Nanobody design against a BrnT family toxin

The target was a BrnT family toxin from an unclassified Sphingobium, possibly just one domain of the protein. The binding site spread across several strands and their neighbouring loops and helices, mixing aromatic and aliphatic side chains with charged groups and exposed backbone.

Target sequence: MRIEYDPSKRQKTLDARGLDFESIVMMFDRFHLIRTDERKDYGEVRYIMLGLLDERPVICVWTPRGDAIRVISMRIADDDEREIYWRELDRSR

Starting nanobody: QVQLVETGGGLVQPGGSLRLSCTASGFPSVLYTYTWYRQAPGKQRELVAVIVDEDPFTNYTDSVRGRFTISRDNTKNMVYLQMNSLKPEDTAVYYCNVNGRSSWGQGTQVTVSS

Predicted structure:
Amino acid sequence: MRIEYDPSKRQKTLDARGLDFESIVMMFDRFHLIRTDERKDYGEVRYIMLGLLDERPVICVWTPRGDAIRVISMRIADDDEREIYWRELDRSR
Amino acid sequence: QVQLVETGGGLVQPGGSLRLSCTASGFPSVLYTYTWYRQAPGKQRELVAVIVDEDPFTNYTDSVRGRFTISRDNTKNMVYLQMNSLKPEDTAVYYCNVNGRSSWGQGTQVTVSS
């Protein structure tokens, strides 16, 4: 899987949150929810993924770029988002 | 109840082609990520290709890029993996999945041998 990102933002996110943009490939391997990001007109399709890294629910925003995934941001899910993740995982079983 | 059924595997010579199919039933109508994985004997299951349903985006592991094509037929709830220029290294059981669910089908065996 080909992944792009802003290297400075990747490093800041890794330092501040312990989350590596490269790890998005692992999020596809575990249960995840995905929707389009309709908060703004970005001029491009953006996806919001709620998935799992190191057994923790994570929100990742990304966009297609040709045949690559460009990672825009990554953060630990908040309490409401974590509850949604575990509830929907149970329902998916 | 989600069910995944993989078909289309077989024995093929190097350089040949196969088309794998995945039928998926029991899914509600929402945005999905469909994936093909493969597992060779003694190896871990690895991601091969992904397609995101709404405005179709595809991605591939580097070893298959340019040779394999993932596609979806929305009218039939089918996901396909077209495999061209097959190599012995592509020999594996192939599995499809939806949104990284923990339940797996039986898979379909692909054997590339002279």

Every structure and outcome here was computed, so the effects on binding, however believable, are predictions and not measurements. Residues are numbered sequentially along each chain, not by an antibody scheme. All substitutions were in the nanobody, and each mutant was built from and compared with the reference, the best design up to that point.

1. Y32→V with S102→D was predicted to boost binding, and this mutant became the reference. Neither position, in CDR1 and CDR3 respectively, kept up a contact with the target before or after, so the contacts did not explain the gain.

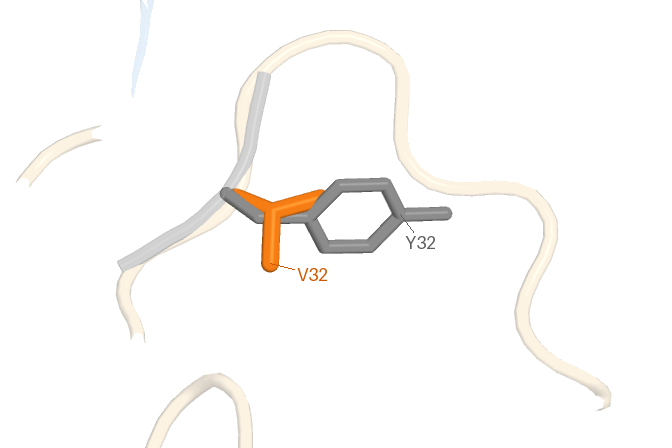
The Y32→V site, with no target residue near enough to draw; close-ups show old side chains in gray, new ones in orange and target residues in blue. In every panel, a dashed line is a polar contact in that particular model; the text counts only contacts that most of the models share.

2. T58→V and G100→I made a far poorer predicted binder, with no reliable binding geometry. T58 in CDR2 had only grazed target D67, while G100 in CDR3 had formed a backbone-to-backbone hydrogen bond with target F31. A branched side chain may have been hard to fit where the main chains came so close, though the two substitutions were not separated.

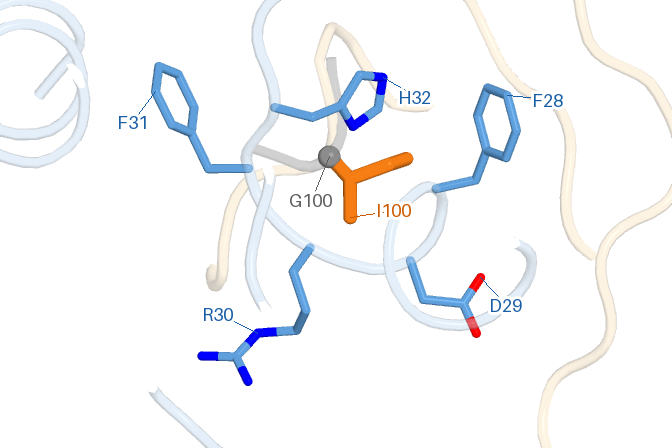
G100→I beside target F28, D29, R30, F31 and H32.

3. With F57→V, N59→S and G100→Y, the modelled interface deteriorated badly and the nanobody could not be placed with confidence. In CDR2, F57 had rested against target W62, P64, A68 and I69, and N59 had hydrogen-bonded to the backbone of target R2 and D67. The shorter replacements probably could not reach as far, while tyrosine added bulk beside target F31.

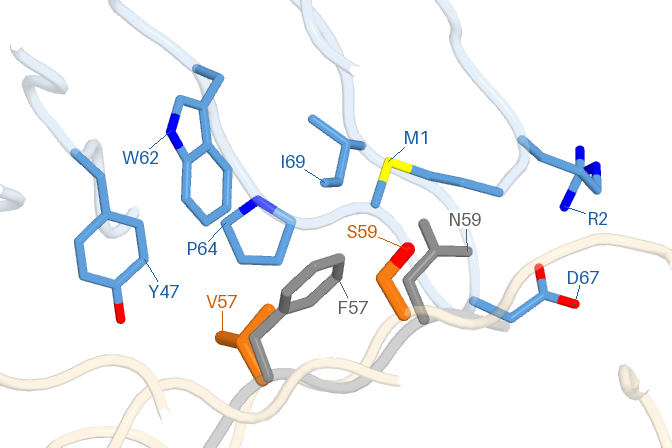
F57→V and N59→S near target M1, R2, W62, P64, D67 and I69.

4. The pair F57→Q and G100→F underperformed severely in silico, again leaving the binding mode uncertain. Glutamine offered a polar amide to the largely hydrophobic patch around target W62, and phenylalanine brought a ring to the close backbone contact with target F31. Either could have been responsible.

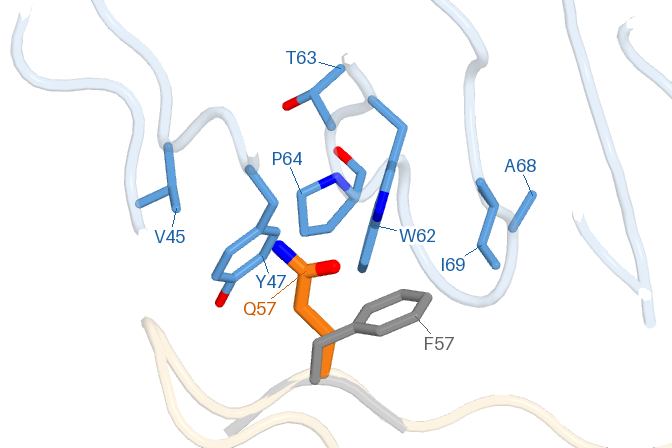
F57→Q, laid onto the reference pose, with target W62, P64, A68 and I69.

5. S29→L, E54→Y and P56→D were predicted to boost binding greatly, and all were carried into a new reference. E54 in CDR2 had only brushed target T36 and Y47, whereas tyrosine settled against both and against V45, suggesting that this surface suited a ring better than a carboxylate. Neighbouring D55 gained packing and a side-chain hydrogen bond with target Y47. L29 lightly touched target L33, D56 stayed clear of the target, and nanobody Y60 lost its backbone bond to target M1. Y54 was the likeliest contributor but was not tested alone.

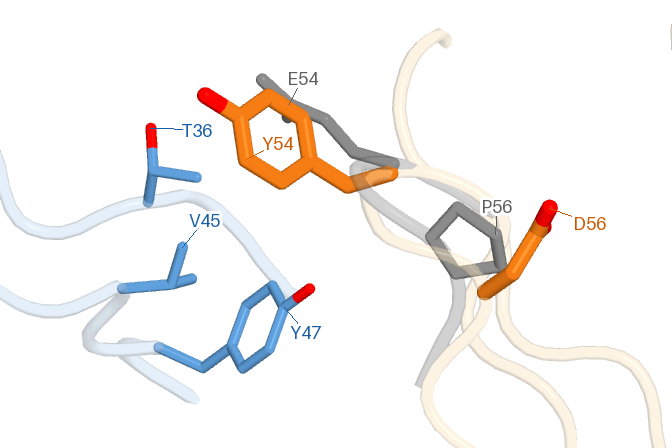
E54→Y and P56→D with target T36, V45 and Y47.

6. After T33→Q and N99→H, the modelled interface deteriorated sharply, yielding no trustworthy complex. Both original residues had hydrogen-bonded to target H32: T33 from CDR1, where it also lay against target I34, and N99 from CDR3, through backbone and side chain. Larger polar groups may have been unable to reproduce that compact arrangement.

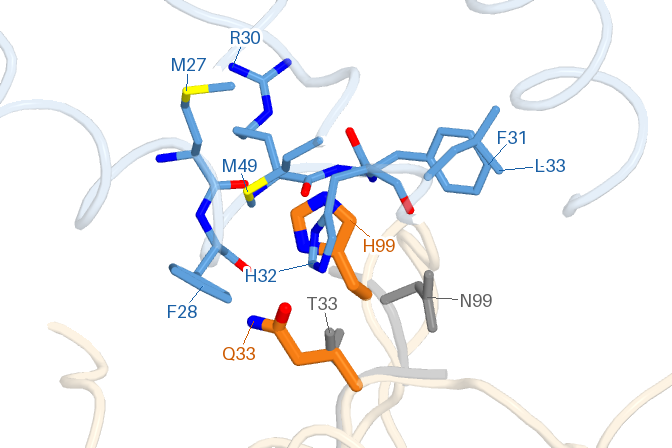
N99→H and T33→Q, laid onto the reference pose, around target F28, F31, H32 and L33.

7. T33→Y plus N59→F gave a much poorer predicted binder whose position on the target was unresolved. T33 had hydrogen-bonded to target H32, and N59 to the backbone of target R2 while leaning on M1. Phenylalanine could not replace the amide's bond, and tyrosine's hydroxyl would have sat much farther out than threonine's.

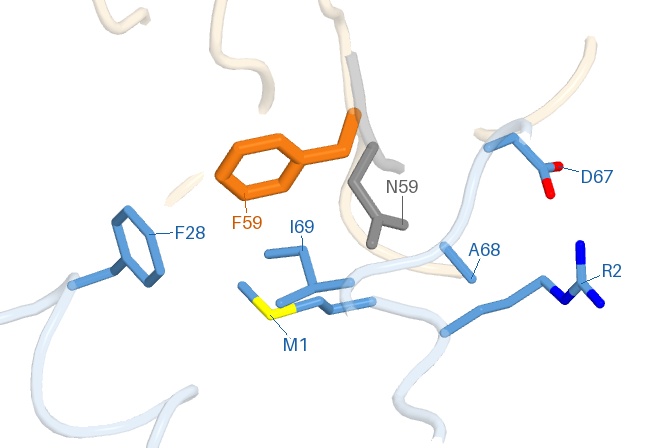
N59→F near target M1, R2, F28, D67 and I69.

8. L29→F, L31→E and V52→W were predicted to diminish binding drastically, and no dependable complex emerged. L31 in CDR1 had lain across target I34, R35 and Y47, and V52 in CDR2 against target Y47 and W62. Charge at the first site or crowding at the second could have disrupted this packing. L29 had been only marginally involved.

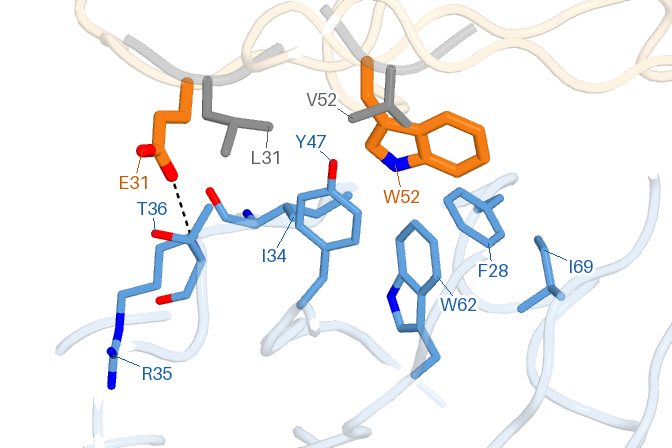
L31→E and V52→W with target I34, R35, Y47 and W62.

9. The mutant carrying T33→V, D55→N and D102→R underperformed by a wide margin in silico. Valine, shaped like threonine but lacking its hydroxyl, contacted target F28 and I34 and lost the hydrogen bond to H32. N55 lost the bond to target Y47 and merely skimmed it and V45. Position 102 was out of contact either way, so the missing hydrogen bonds were the most visible explanation.

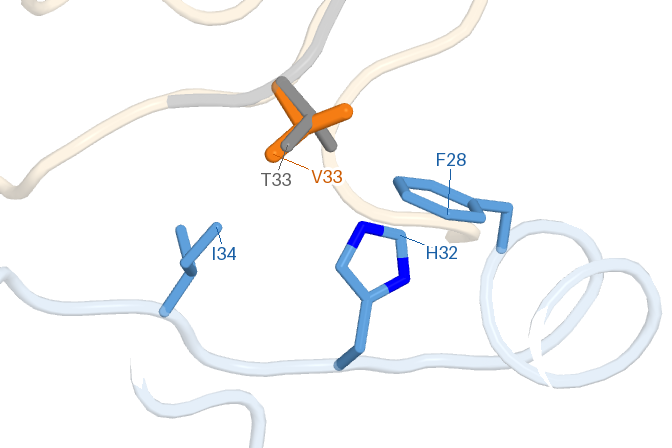
T33→V beside target F28, H32 and I34.

10. V52→I, Y54→F and D55→N, each a conservative substitution, together produced a far poorer predicted binder. I52 kept valine's contacts with target Y47 and W62. F54 held on to target T36 and V45 but lost Y47, and N55 again failed to hydrogen-bond to that tyrosine. Aspartate, a stronger acceptor than asparagine, may have been better suited to engaging it.

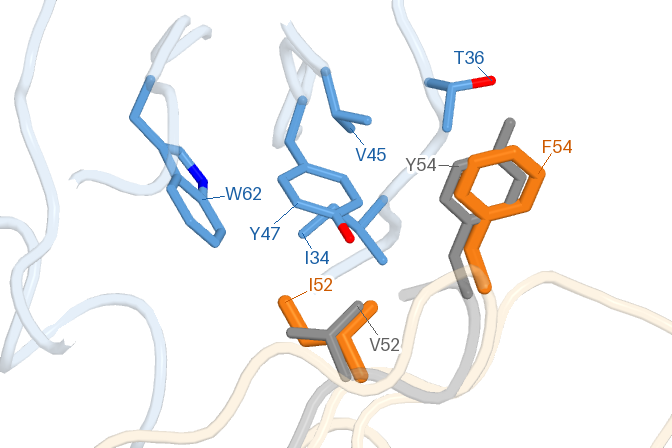
Y54→F and V52→I with target T36, V45, Y47 and W62.

11. Combining L29→F, V50→K and F57→L was predicted to diminish binding steeply, with no convincing placement of the nanobody. V50 in CDR2 had nestled against target F28, where a long, charged lysine was probably unwelcome. Leucine also offered the target W62 patch less surface than phenylalanine had. The effect of enlarging L29, beside target L33, could not be separated out.

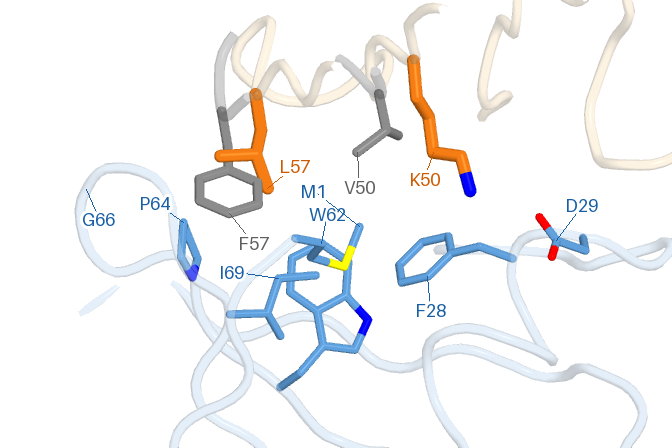
F57→L and V50→K near target F28, D29, W62, P64 and I69.

12. F57→K, N99→D and R101→E caused the modelled interface to deteriorate severely, leaving the complex ill-defined. Lysine brought charge to the hydrophobic patch around target W62. Aspartate lacked the side-chain donor with which N99 could bond to the backbone of target H32. Glutamate reversed the charge of R101 in CDR3, which had contacted target F31 and bonded to the backbone of S92.

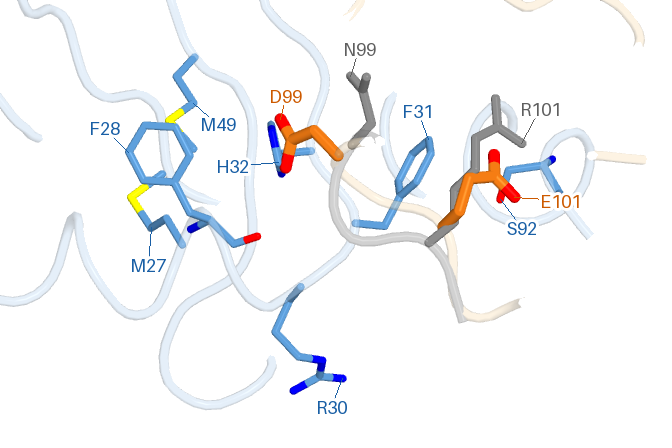
N99→D and R101→E, laid onto the reference pose, near target F31, H32 and S92.

13. With P28→T, D53→S and R101→S, the mutant outperformed the reference in silico and replaced it. Positions 28 and 53 had no lasting target contact in either form. Serine gave up arginine's contacts with target F31 and S92, but nanobody D102 now formed a salt bridge with target R93. Removing the adjacent positive charge may have freed the aspartate to pair with the target.

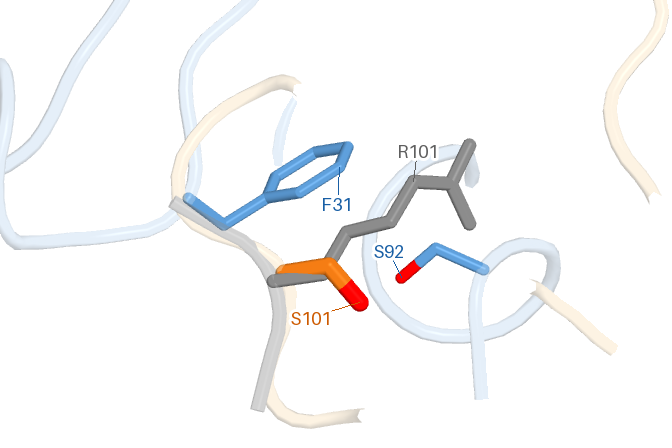
R101→S with target F31 and S92.

14. T28→Q, F57→I and S103→K were predicted to diminish binding heavily. Isoleucine contacted target Y47 and P64 but gave up W62, D67, A68 and I69, suggesting that hydrophobicity without the ring's reach was insufficient. Framework Y37 also lost its hydrogen bond to the backbone of target F28. K103 in CDR3 grazed the like-charged target R93, and Q28 remained out of contact.

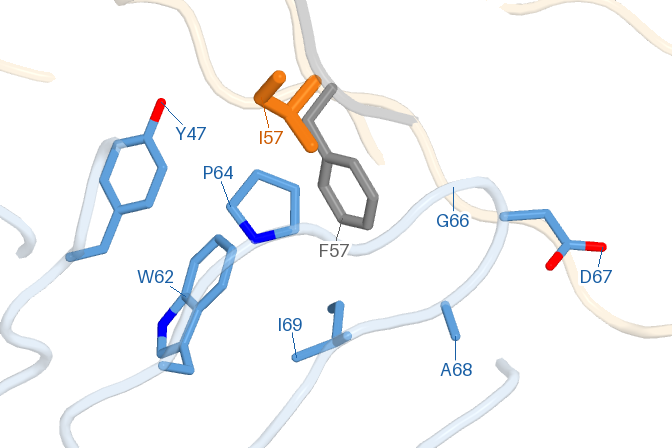
F57→I among target Y47, W62, P64, D67, A68 and I69.

15. The modelled interface deteriorated greatly with L31→D, F57→L and G100→H. D31 retained target I34 and R35 but lost Y47, while L57 kept only target W62 and P64. H100 contacted target D29 and R30 and bonded to the D29 backbone, but the backbone bond to F31 disappeared, as did nanobody Y37's bond to target D29. The new contacts evidently did not make up for the losses.

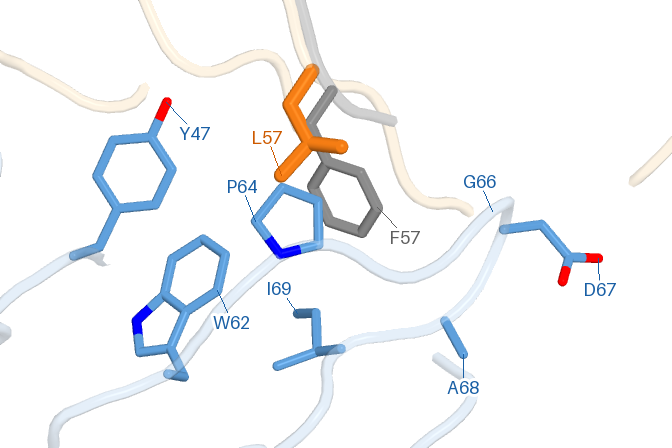
F57→L among target W62, P64, D67, A68 and I69.

16. V32→I, G100→A and S103→N left predicted binding about the same, and the reference was kept. Alanine preserved the backbone bond to target F31 and added contact with D29 and R30, so a methyl group apparently fitted. N103 bonded to the backbone of target S92, while I32 lost valine's faint contact with target I34. The gains may have been offset by lost interactions of nanobody Y37, V52 and N99 with target D29, W62 and H32, respectively.

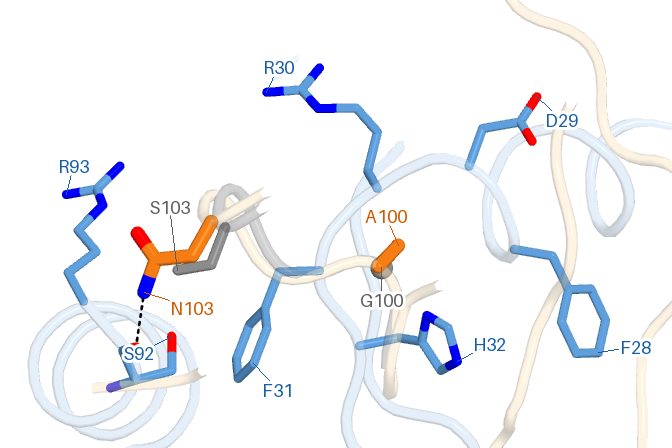
G100→A and S103→N near target D29, R30, F31, S92 and R93.

17. L31→H, F57→Y and N99→T yielded a much poorer predicted binder. H31 retained only a glancing contact with target I34. Y57 kept target W62 and P64 but lost D67, A68 and I69, perhaps because its hydroxyl shifted the ring. T99 preserved the hydrogen bonds to target H32, which pointed more toward the other two substitutions. Nanobody Y54 also slipped away from target V45 and Y47.

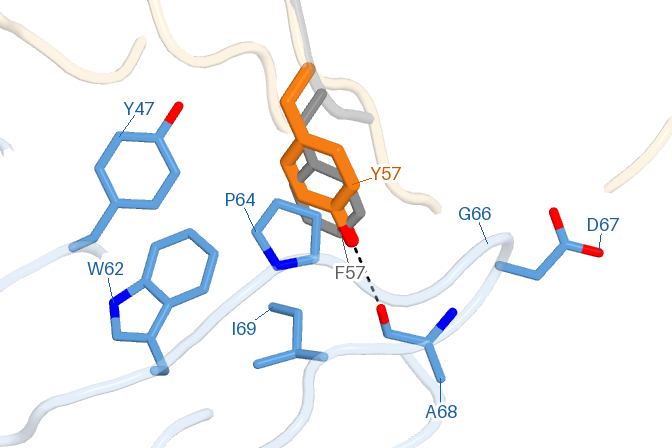
F57→Y among target W62, P64, D67, A68 and I69.

18. L31→F, Y54→H and G100→E underperformed badly in silico, giving no credible binding geometry. L31 and Y54 had both rested on target Y47 and its neighbours, and a bulkier residue at one and a smaller, more polar ring at the other may have spoiled the fit. Glutamate also introduced bulk and negative charge near target D29.

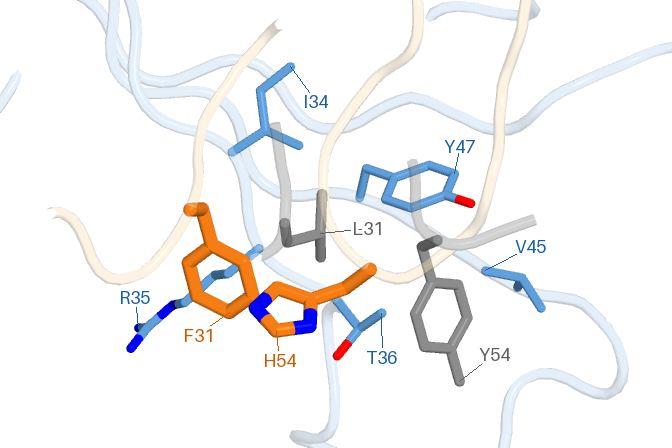
L31→F and Y54→H with target I34, R35, T36, V45 and Y47.

19. L31→Y, V32→W and D102→Y were predicted to diminish binding, though less severely. Y31 kept target I34 and R35 but traded Y47 for T36, and W32 found no stable partner. Y102 lay against target L89 and R93 in place of the salt bridge, an exchange that may have contributed to the decline.

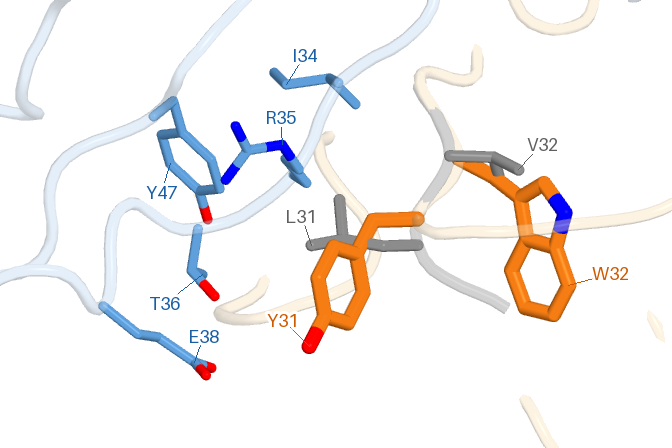
L31→Y and V32→W near target I34, R35, T36 and Y47.

The best design overall was mutant 13, a far better predicted binder than the starting nanobody, with a confidently modelled interface. It carried P28→T, S29→L, Y32→V, D53→S, E54→Y, P56→D, R101→S and S102→D.

Final nanobody: QVQLVETGGGLVQPGGSLRLSCTASGFTLVLVTYTWYRQAPGKQRELVAVIVSYDDFTNYTDSVRGRFTISRDNTKNMVYLQMNSLKPEDTAVYYCNVNGSDSWGQGTQVTVSS

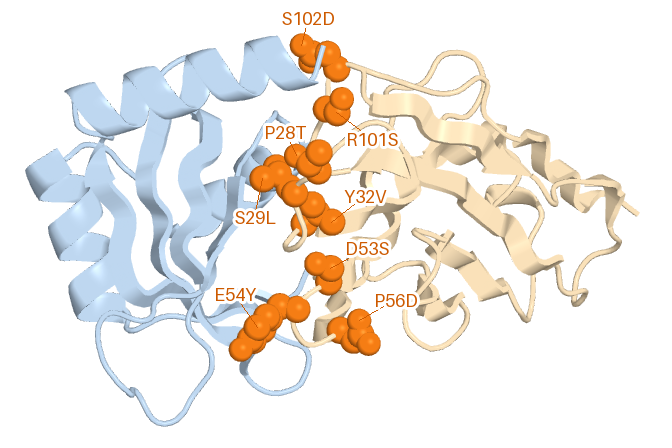
The final complex, with the target in pale blue, the nanobody in pale orange and side chains that differ from the start as orange spheres.

Because substitutions always came in groups, preferences at single positions remained inferences. The predictions favored a nanobody that covered the target's hydrophobic surfaces with well-sized side chains. F57 spanned target W62, P64, A68 and I69, and every mutant replacing it fared much worse, even with leucine or tyrosine. Target Y47 was best served by L31, V52 and Y54 around it and D55 hydrogen-bonded to it, while a small, nonpolar V50 suited target F28.

The favored polar contacts came from compact T33 and N99 at target H32, framework Y37 at target F28 and D29, and N59 at the target's R2 and D67 backbone. Position 100 called for glycine, or at most alanine, to keep its backbone against target F31. An acidic residue at 102, with serine beside it at 101, complemented target R93. The predictions argued against charge on the hydrophobic patches, bulk at positions 33 and 100, and look-alike substitutions that sacrificed a hydrogen bond at 33 or 55.